The target was the proteic killer suppression protein from Fibrobacter.

Target sequence: MHILFEDKKLKKCATDKTYALKTLGQRRAQRYVDRLAQISDAANFESLRGLPGHYHDLVGNRAGQWACDLDQPYRLIFKSTNEGPIAQIVWANERIAKMLEIVDYHG

Starting nanobody (VHH) sequence: QLQLVESGGGLVQAGGSLRLSCTASGSVSLMGWFRQGPGKEREFVAYITWLGGSAYYADSVKGRFTISRDNAKNTLYLQMNSLKSEDTAVYYCAALNFRGGLLGRVWGKGTRVTVSS

Predicted complex (target, then binder):
Amino acid sequence: MHILFEDKKLKKCATDKTYALKTLGQRRAQRYVDRLAQISDAANFESLRGLPGHYHDLVGNRAGQWACDLDQPYRLIFKSTNEGPIAQIVWANERIAKMLEIVDYHG
Amino acid sequence: QLQLVESGGGLVQAGGSLRLSCTASGSVSLMGWFRQGPGKEREFVAYITWLGGSAYYADSVKGRFTISRDNAKNTLYLQMNSLKSEDTAVYYCAALNFRGGLLGRVWGKGTRVTVSS
Repeated sequence: MHILFEDKKLKKCATDKTYALKTLGQRRAQRYVDRLAQISDAANFESLRGLPGHYHDLVGNRAGQWACDLDQPYRLIFKSTNEGPIAQIVWANERIAKMLEIVDYHG
Repeated sequence: QLQLVESGGGLVQAGGSLRLSCTASGSVSLMGWFRQGPGKEREFVAYITWLGGSAYYADSVKGRFTISRDNAKNTLYLQMNSLKSEDTAVYYCAALNFRGGLLGRVWGKGTRVTVSS
């Protein structure tokens, strides 16, 4: 699957080691790159559910978005490029991931 | 443009060893090895992050192959021990990098490994 970036910092963290270490710290930068490799190797969004990292689609205000775990308590938030109604999305057909943000999740 | 150049392939008898090298034209955060056997699809072998402490292997090579990198030389290595005929393939160096605004795999030209019985 190919990867796009909404956030310029996340984009730079993907290939700039010094910037990623400075911005995210060692553990988070390592996990972030591991997740990018998993997403890049996955055939589609549905196949992510079977991978380590607790990949799942979100609900409520984030409906249509997906999350996976980084280092505790951080999660990577991303979405597909499908702009259609969320209820009509077939995740097995979604093949481009757009990285949105890293969030600090305390729950 | 990021360029990856592999070397070290050759003919080796089963049970033997080879060491592959891949030199990158620039610094990258993730590098790895893939292989494609005759009539088969390209498959994952191993990858390593820039810190050198996090290496990942396909089950078929775990315990026999060792990936490493020298960040000062932008060089990736694959030490292949206890080689089997099933390891016969073209081995490709790969990295994650941008092409046309999309992050994806950038590939080297490959180096051929032949394991004779």

All structures and binding outcomes described here were computed predictions, not measurements.

The first step, L96I, altered a binder leucine that rested against the target's helical residues L36 and A37. The variant's predicted affinity decreased. No reliable bound arrangement emerged, and leucine was retained. Since isoleucine is the same size but branches closer to the backbone, shape probably mattered here as well as hydrophobicity.

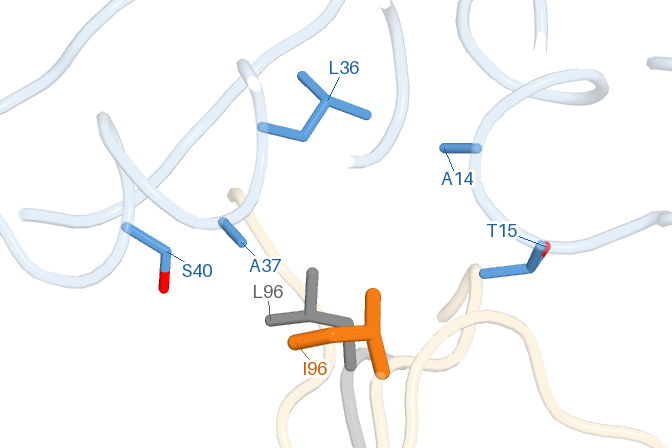
L96I overlaid on the earlier pose near target L36, A37 and S40, with the old side chain in gray, the new one in orange and target residues in blue. Dashes in these pictures mark polar contacts in a single prediction; the description keeps to bonds found in a majority of the models.

F98D replaced a binder phenylalanine that lay against target F5, K11 and T15. Compared with the working design, it was predicted to bind worse. The variant could not be placed with confidence and was dropped. A short, charged aspartate was presumably a poor substitute for a ring able to cover target F5 and the nonpolar parts of its neighbors.

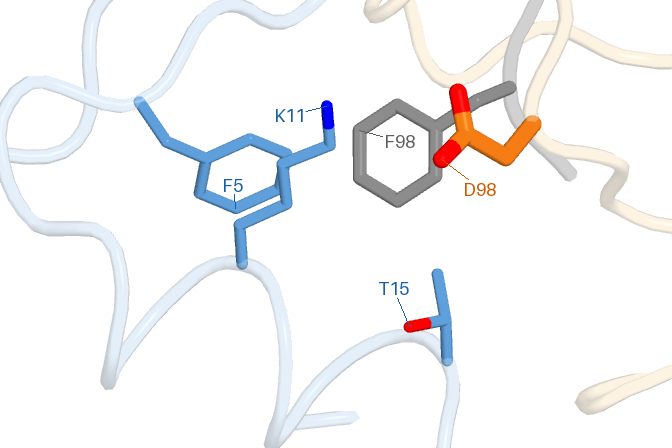
F98D beside target F5, K11 and T15.

T49N changed a binder threonine that packed against target Q30. The predicted consequence for complex formation was a gain. The asparagine kept that packing and added hydrogen bonds to the backbone of target Q30 and to target D34, while contact with target V33 passed from binder W50 to L51. An amide, which can both donate and accept hydrogen bonds, appeared to suit this polar part of the helix. T49N entered the working design.

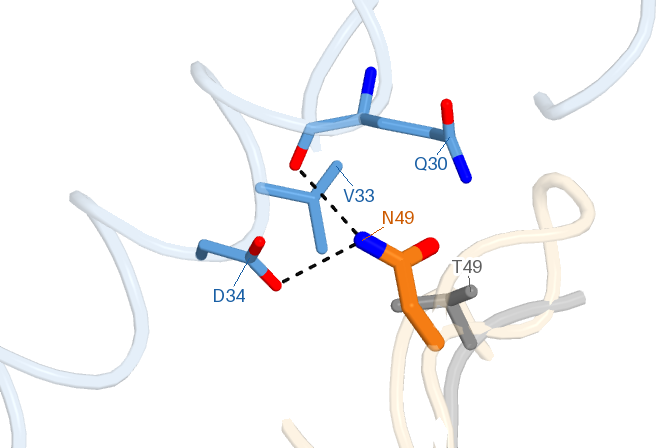
T49N with target Q30, V33 and D34.

L51F enlarged a binder leucine that sat among target K17, L21, A29, Q30 and V33 and made a backbone hydrogen bond to target Q26. Modelled affinity worsened. Phenylalanine packed against the same residues, but the bond to Q26 disappeared and binder N49 lost its hold on target Q30. New contacts from binder Y47 and Y56, to target A37 and D34 respectively, apparently did not compensate, and leucine stayed.

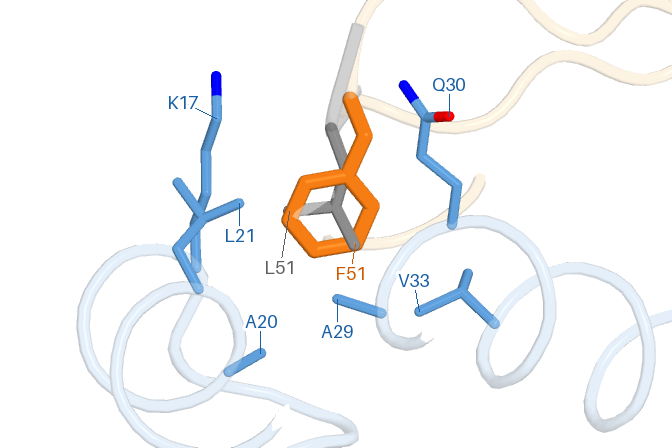
L51F among target K17, L21, A29, Q30 and V33.

The next step, L103I, concerned a binder leucine that paired backbone to backbone with target strand residue I3 and packed against target I3, F5 and L36. Under this mutation, predicted affinity went down sharply. No dependable complex was obtained, so the cause remained uncertain, although branching next to the backbone may have prevented strand pairing and side-chain packing from coexisting. The mutation was discarded.

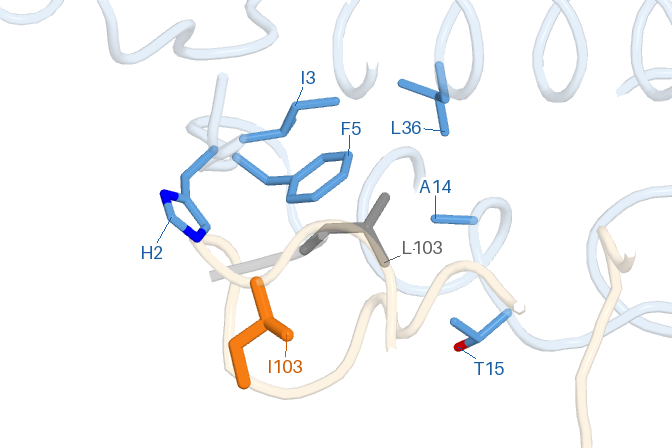
L103I overlaid on the earlier pose near target I3, F5 and L36.

L102I made the same exchange at the adjacent binder leucine, which contacted target H2 and L4. The variant's predicted affinity increased. Isoleucine kept both partners; elsewhere, binder Y56 gained a hydrogen bond to target D34 and binder W50 lost its packing with target K17. Isoleucine's preference for extended backbones may have helped beside the target strand, but the local contacts did not explain the gain. L102I was carried forward with T49N.

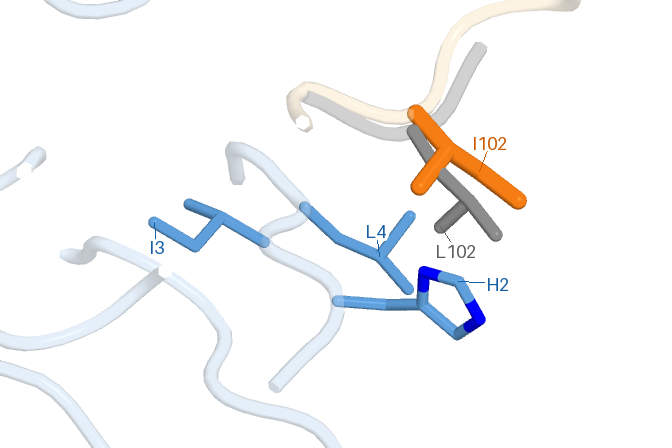
L102I against target H2, I3 and L4.

L51F was then tried in this updated background, where the binder leucine contacted target K17, A29, Q30 and V33 and retained its backbone bond to target Q26. Relative to the working design, it was predicted to bind far worse. The ring additionally reached target L21, and binder W50 settled against target T15, D16 and K17. However, the Q26 bond was lost, along with contacts from binder S27, S29 and L103 to target T15, V33 and A14, respectively. In this setting the ring seemed to displace the surrounding loops, and it was not kept.

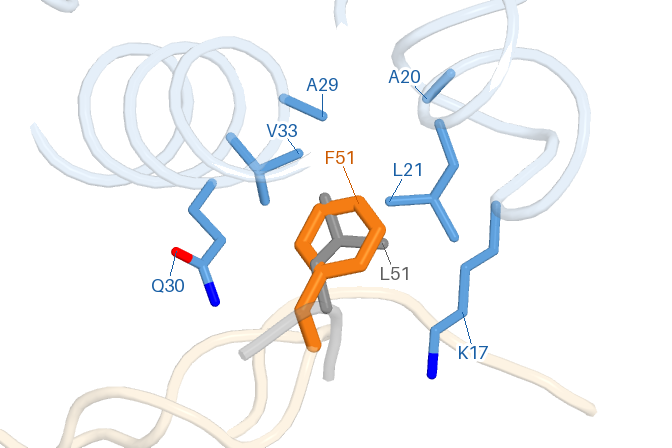
L51F in the L102I background, with target K17, L21, A29, Q30 and V33.

L51S put a small polar residue in place of that same leucine, between target K17, A29, Q30 and V33. The computed result was a large loss in binding. No credible bound arrangement was found, plausibly because serine could not cover a patch that both leucine and phenylalanine had spanned. The working design was unchanged.

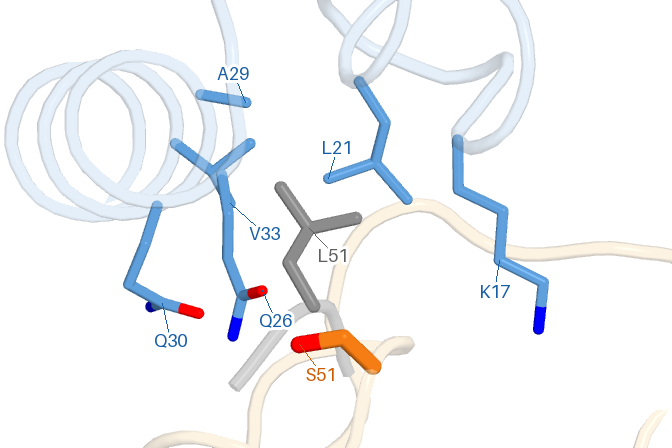
L51S facing target K17, Q26, A29, Q30 and V33.

S29P replaced a binder serine that hydrogen-bonded to the backbone of target A14 and touched target T15 and V33. Predicted affinity worsened greatly. Proline lay against all of these residues but could not donate the hydrogen bond. Binder S27 also lost its bond to target T15, and binder L51 its contact with target V33. Nothing in this variant appeared to offset the weakened anchoring, so serine was retained.

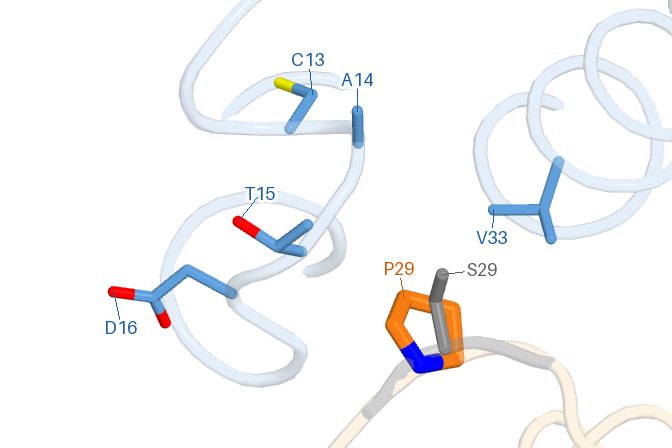
S29P near target A14, T15 and V33.

Y47G+Y56F+L96G+N97I changed four binder residues together. Y47 had grazed target D34, Y56 had hydrogen-bonded to it, and L96 and N97 had rested on target L36 and T15, respectively. Under this combination, expected affinity went down steeply. The complex could not be modelled reliably, and the set was rejected. The glycines removed bulky side chains and phenylalanine removed a hydroxyl, but no single mutation could be blamed.

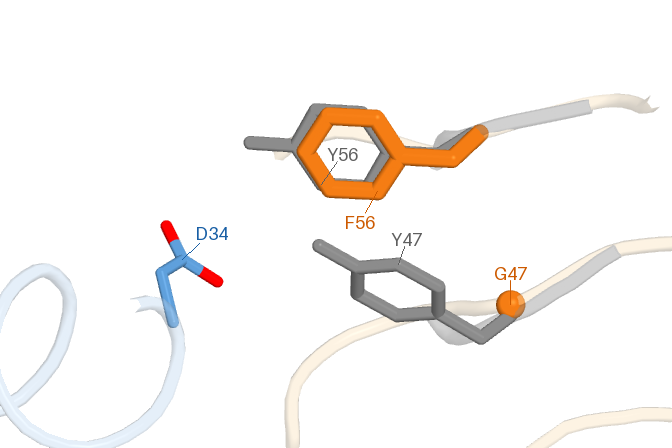
Y56F and Y47G overlaid on the earlier pose beside target D34.

L30A shortened a binder leucine that lay against target V33 and A37. The variant's modelled affinity increased. Alanine only brushed V33, yet binder Y47 now packed against target A37 and binder L51 gained a backbone hydrogen bond to target Q30, although binder Y56 lost its bond to target D34. Less bulk may have let neighboring residues sit better against the helix. L30A joined the working design.

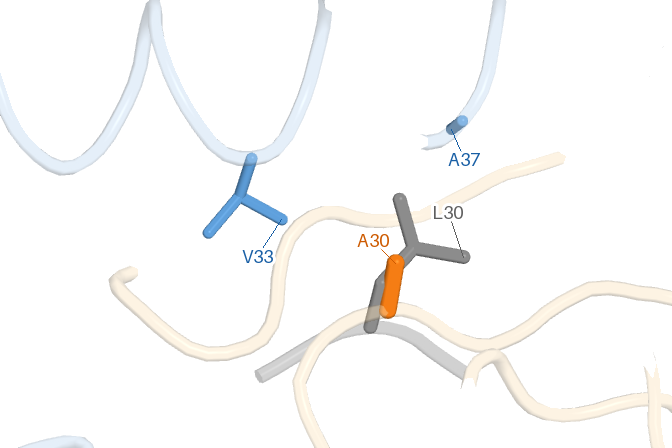
L30A opposite target V33 and A37.

G53I added a side chain where a binder glycine had only skimmed target Q30. Against the working design, it was predicted to bind much worse. Isoleucine made marginal contact with target Q26 and Q30. Binder S54 and Y56 gained hydrogen bonds, but those from binder S27 to target T15 and from binder L51 to target Q26 were lost. Here the added bulk seemed to shift the loops while supplying little packing, and it was not adopted.

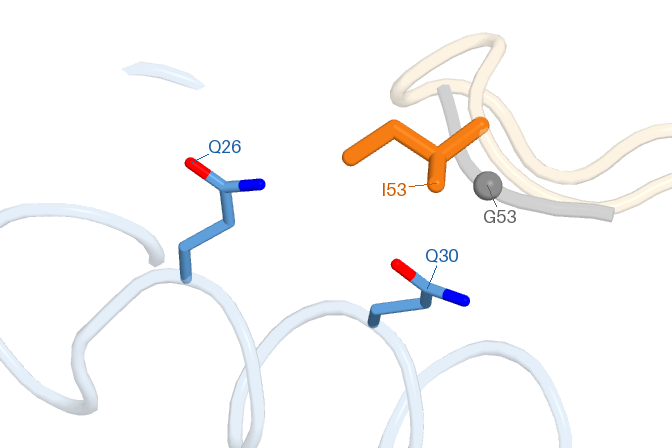
G53I near target Q26 and Q30.

L96W placed a large aromatic residue at the binder leucine contacting target L36 and A37. The predicted effect on complex formation was a large loss. Tryptophan kept A37, while binder F98 took up contact with target L36. Binder S27 and L51 lost their bonds to target T15 and Q26, respectively. As with isoleucine, the site appeared to favor leucine's particular shape, and leucine remained.

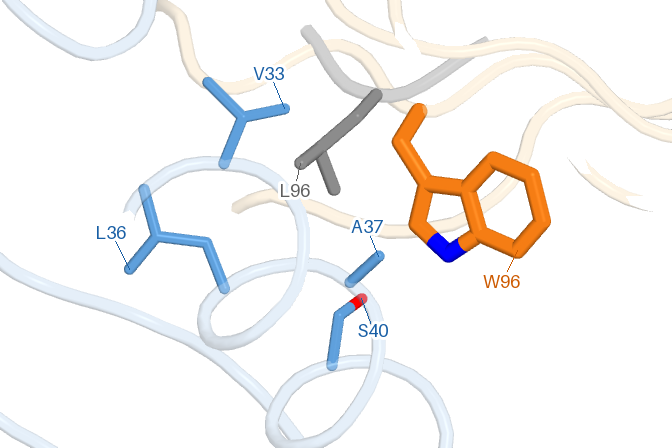
L96W with target V33, L36, A37 and S40.

V28Q+Y47K+W50Y+R105V came next. Binder V28 and W50 had lightly touched target T15 and K17, respectively; binder Y47 had hydrogen-bonded to target D34 and packed against target A37; and binder R105 had formed a salt bridge with target D41. Computed affinity worsened markedly. In the binder, Q28 remained peripheral and Y50 packed against target K17, but K47 found no stable partner and V105 merely grazed target S40 and D41. Losing the interactions with both aspartates was a plausible cause, though none of the mutations was isolated. All were discarded.

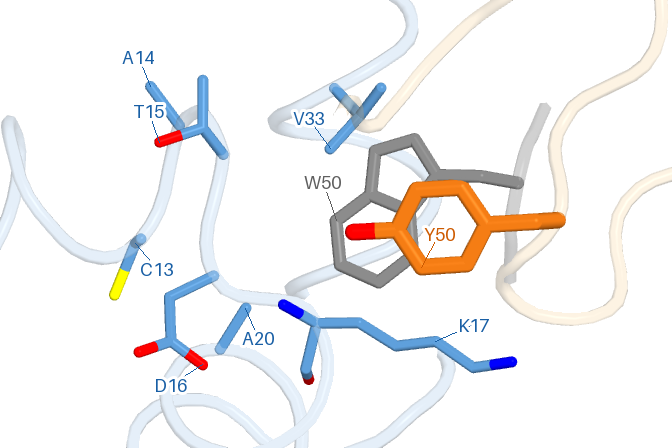
W50Y near target A14, T15, D16 and K17.

S27Y replaced a binder serine hydrogen-bonded to the backbone of target T15. With this mutation, predicted affinity went down. Tyrosine exchanged the bond for packing against target T15 and K17, while binder L51 lost its contact with target L21 and its bond to target Q26. The extra surface apparently did not repay these losses, and serine stayed.

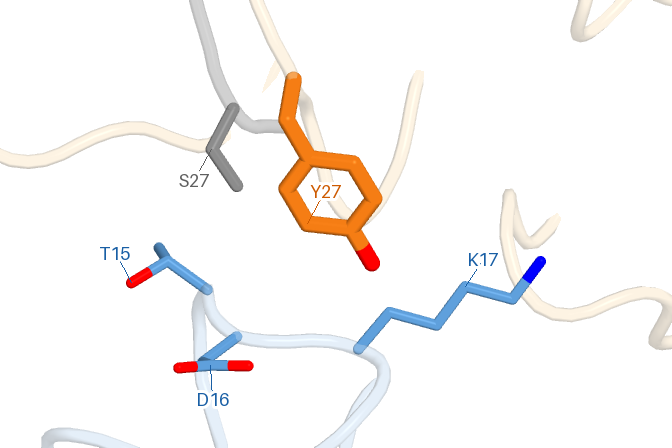
S27Y beside target T15, D16 and K17.

S29P+L51F+G53I+R99S altered all three binder loops. S29 had bonded to the backbone of target A14 and touched target T15 and V33. L51 had packed against target K17, L21, A29 and Q30, with backbone bonds to target Q26 and Q30. Binder G53 had skimmed Q30, and binder R99 had lacked a stable partner. The variant's predicted affinity increased, and it became the working design.

Binder F51 kept the leucine's packing partners and added target V33, binder I53 now packed against target Q26 and Q30, and binder W50 settled onto target A14 and T15. Binder P29 made only light contact and S99 no steady contact, and several hydrogen bonds involving backbone atoms disappeared. Three of these mutations had been unfavorable singly, which suggested that their effects depended on context, perhaps through a joint repacking that replaced the lost bonds. Neither the share of R99S nor that of the earlier L30A could be separated out.

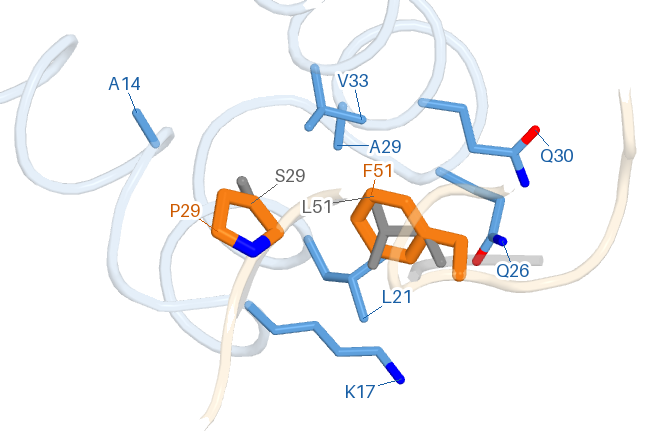
L51F and S29P with target A14, K17, L21, A29, Q30 and V33.

I53L+G101Y+L103M+R105V was applied to this design. Binder I53 had packed against target Q26 and Q30, and binder G101 had brushed target I3 and L4. Binder L103 had paired with the backbone of target I3 and contacted target I3, F5 and L36, while binder R105 had formed its salt bridge with target D41. Compared with the working design, the variant was predicted to bind worse. L53 kept the same partners and Y101 remained peripheral. M103 preserved the backbone bond but no longer packed against target I3, and V105 traded the salt bridge for contact with target S40. Either loss could have contributed, and the set was not retained.

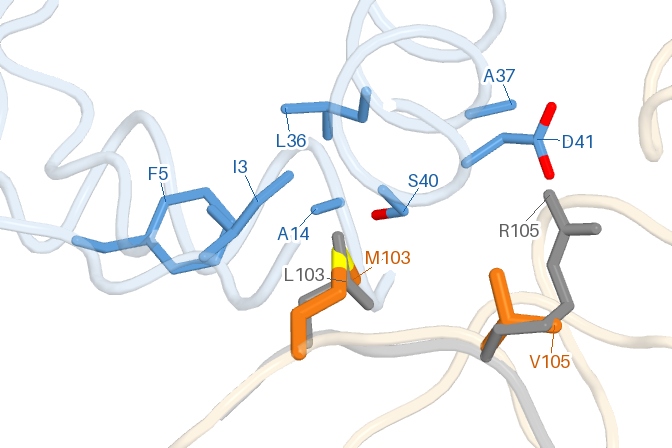
L103M and R105V with target I3, F5, L36, S40 and D41.

The best design overall therefore carried S29P+L30A+T49N+L51F+G53I+R99S+L102I. It was predicted to bind far better than the starting nanobody, with a confidently modelled interface.

Final sequence: QLQLVESGGGLVQAGGSLRLSCTASGSVPAMGWFRQGPGKEREFVAYINWFGISAYYADSVKGRFTISRDNAKNTLYLQMNSLKSEDTAVYYCAALNFSGGILGRVWGKGTRVTVSS

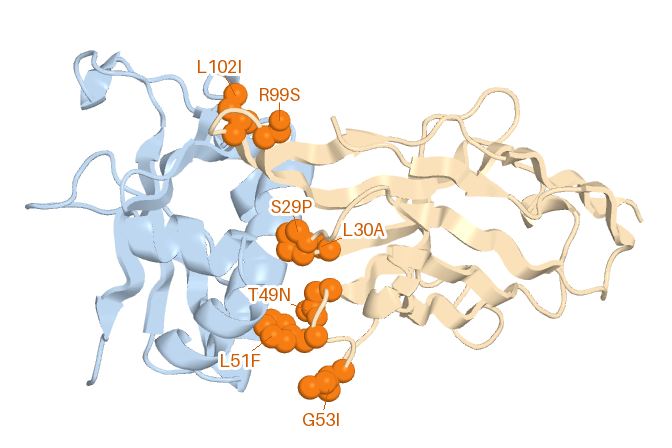
The whole final complex, with the target in pale blue, the binder in pale orange and side chains differing from the start as orange spheres.

Taken together, the predictions favored a binder that paired with the target's N-terminal strand and covered the adjoining helices with closely fitted nonpolar side chains. This meant leucine at binder position 103 against target I3, F5 and L36, isoleucine at 102 against target H2 and L4, phenylalanine at 98 over target F5, K11 and T15, and leucine at 96 against target L36 and A37. The target's acidic residues were best served by polar partners: binder Y47, N49 and Y56 hydrogen-bonded to target D34, and binder R105 formed a salt bridge with target D41, against which binder F34 also packed. Binder W50 covered target A14 through K17, binder F51 and I53 covered the helical surface around target Q30, and a small residue was preferred at binder position 30.

The predictions disfavored isoleucine at binder positions 96 and 103, bulky aromatics at 27 and 96, small polar or charged residues at 51 and 98, and combinations that removed Y47 or R105. Binder P29, F51 and I53 were favored only as a group accompanied by S99, and each was unfavorable when introduced alone.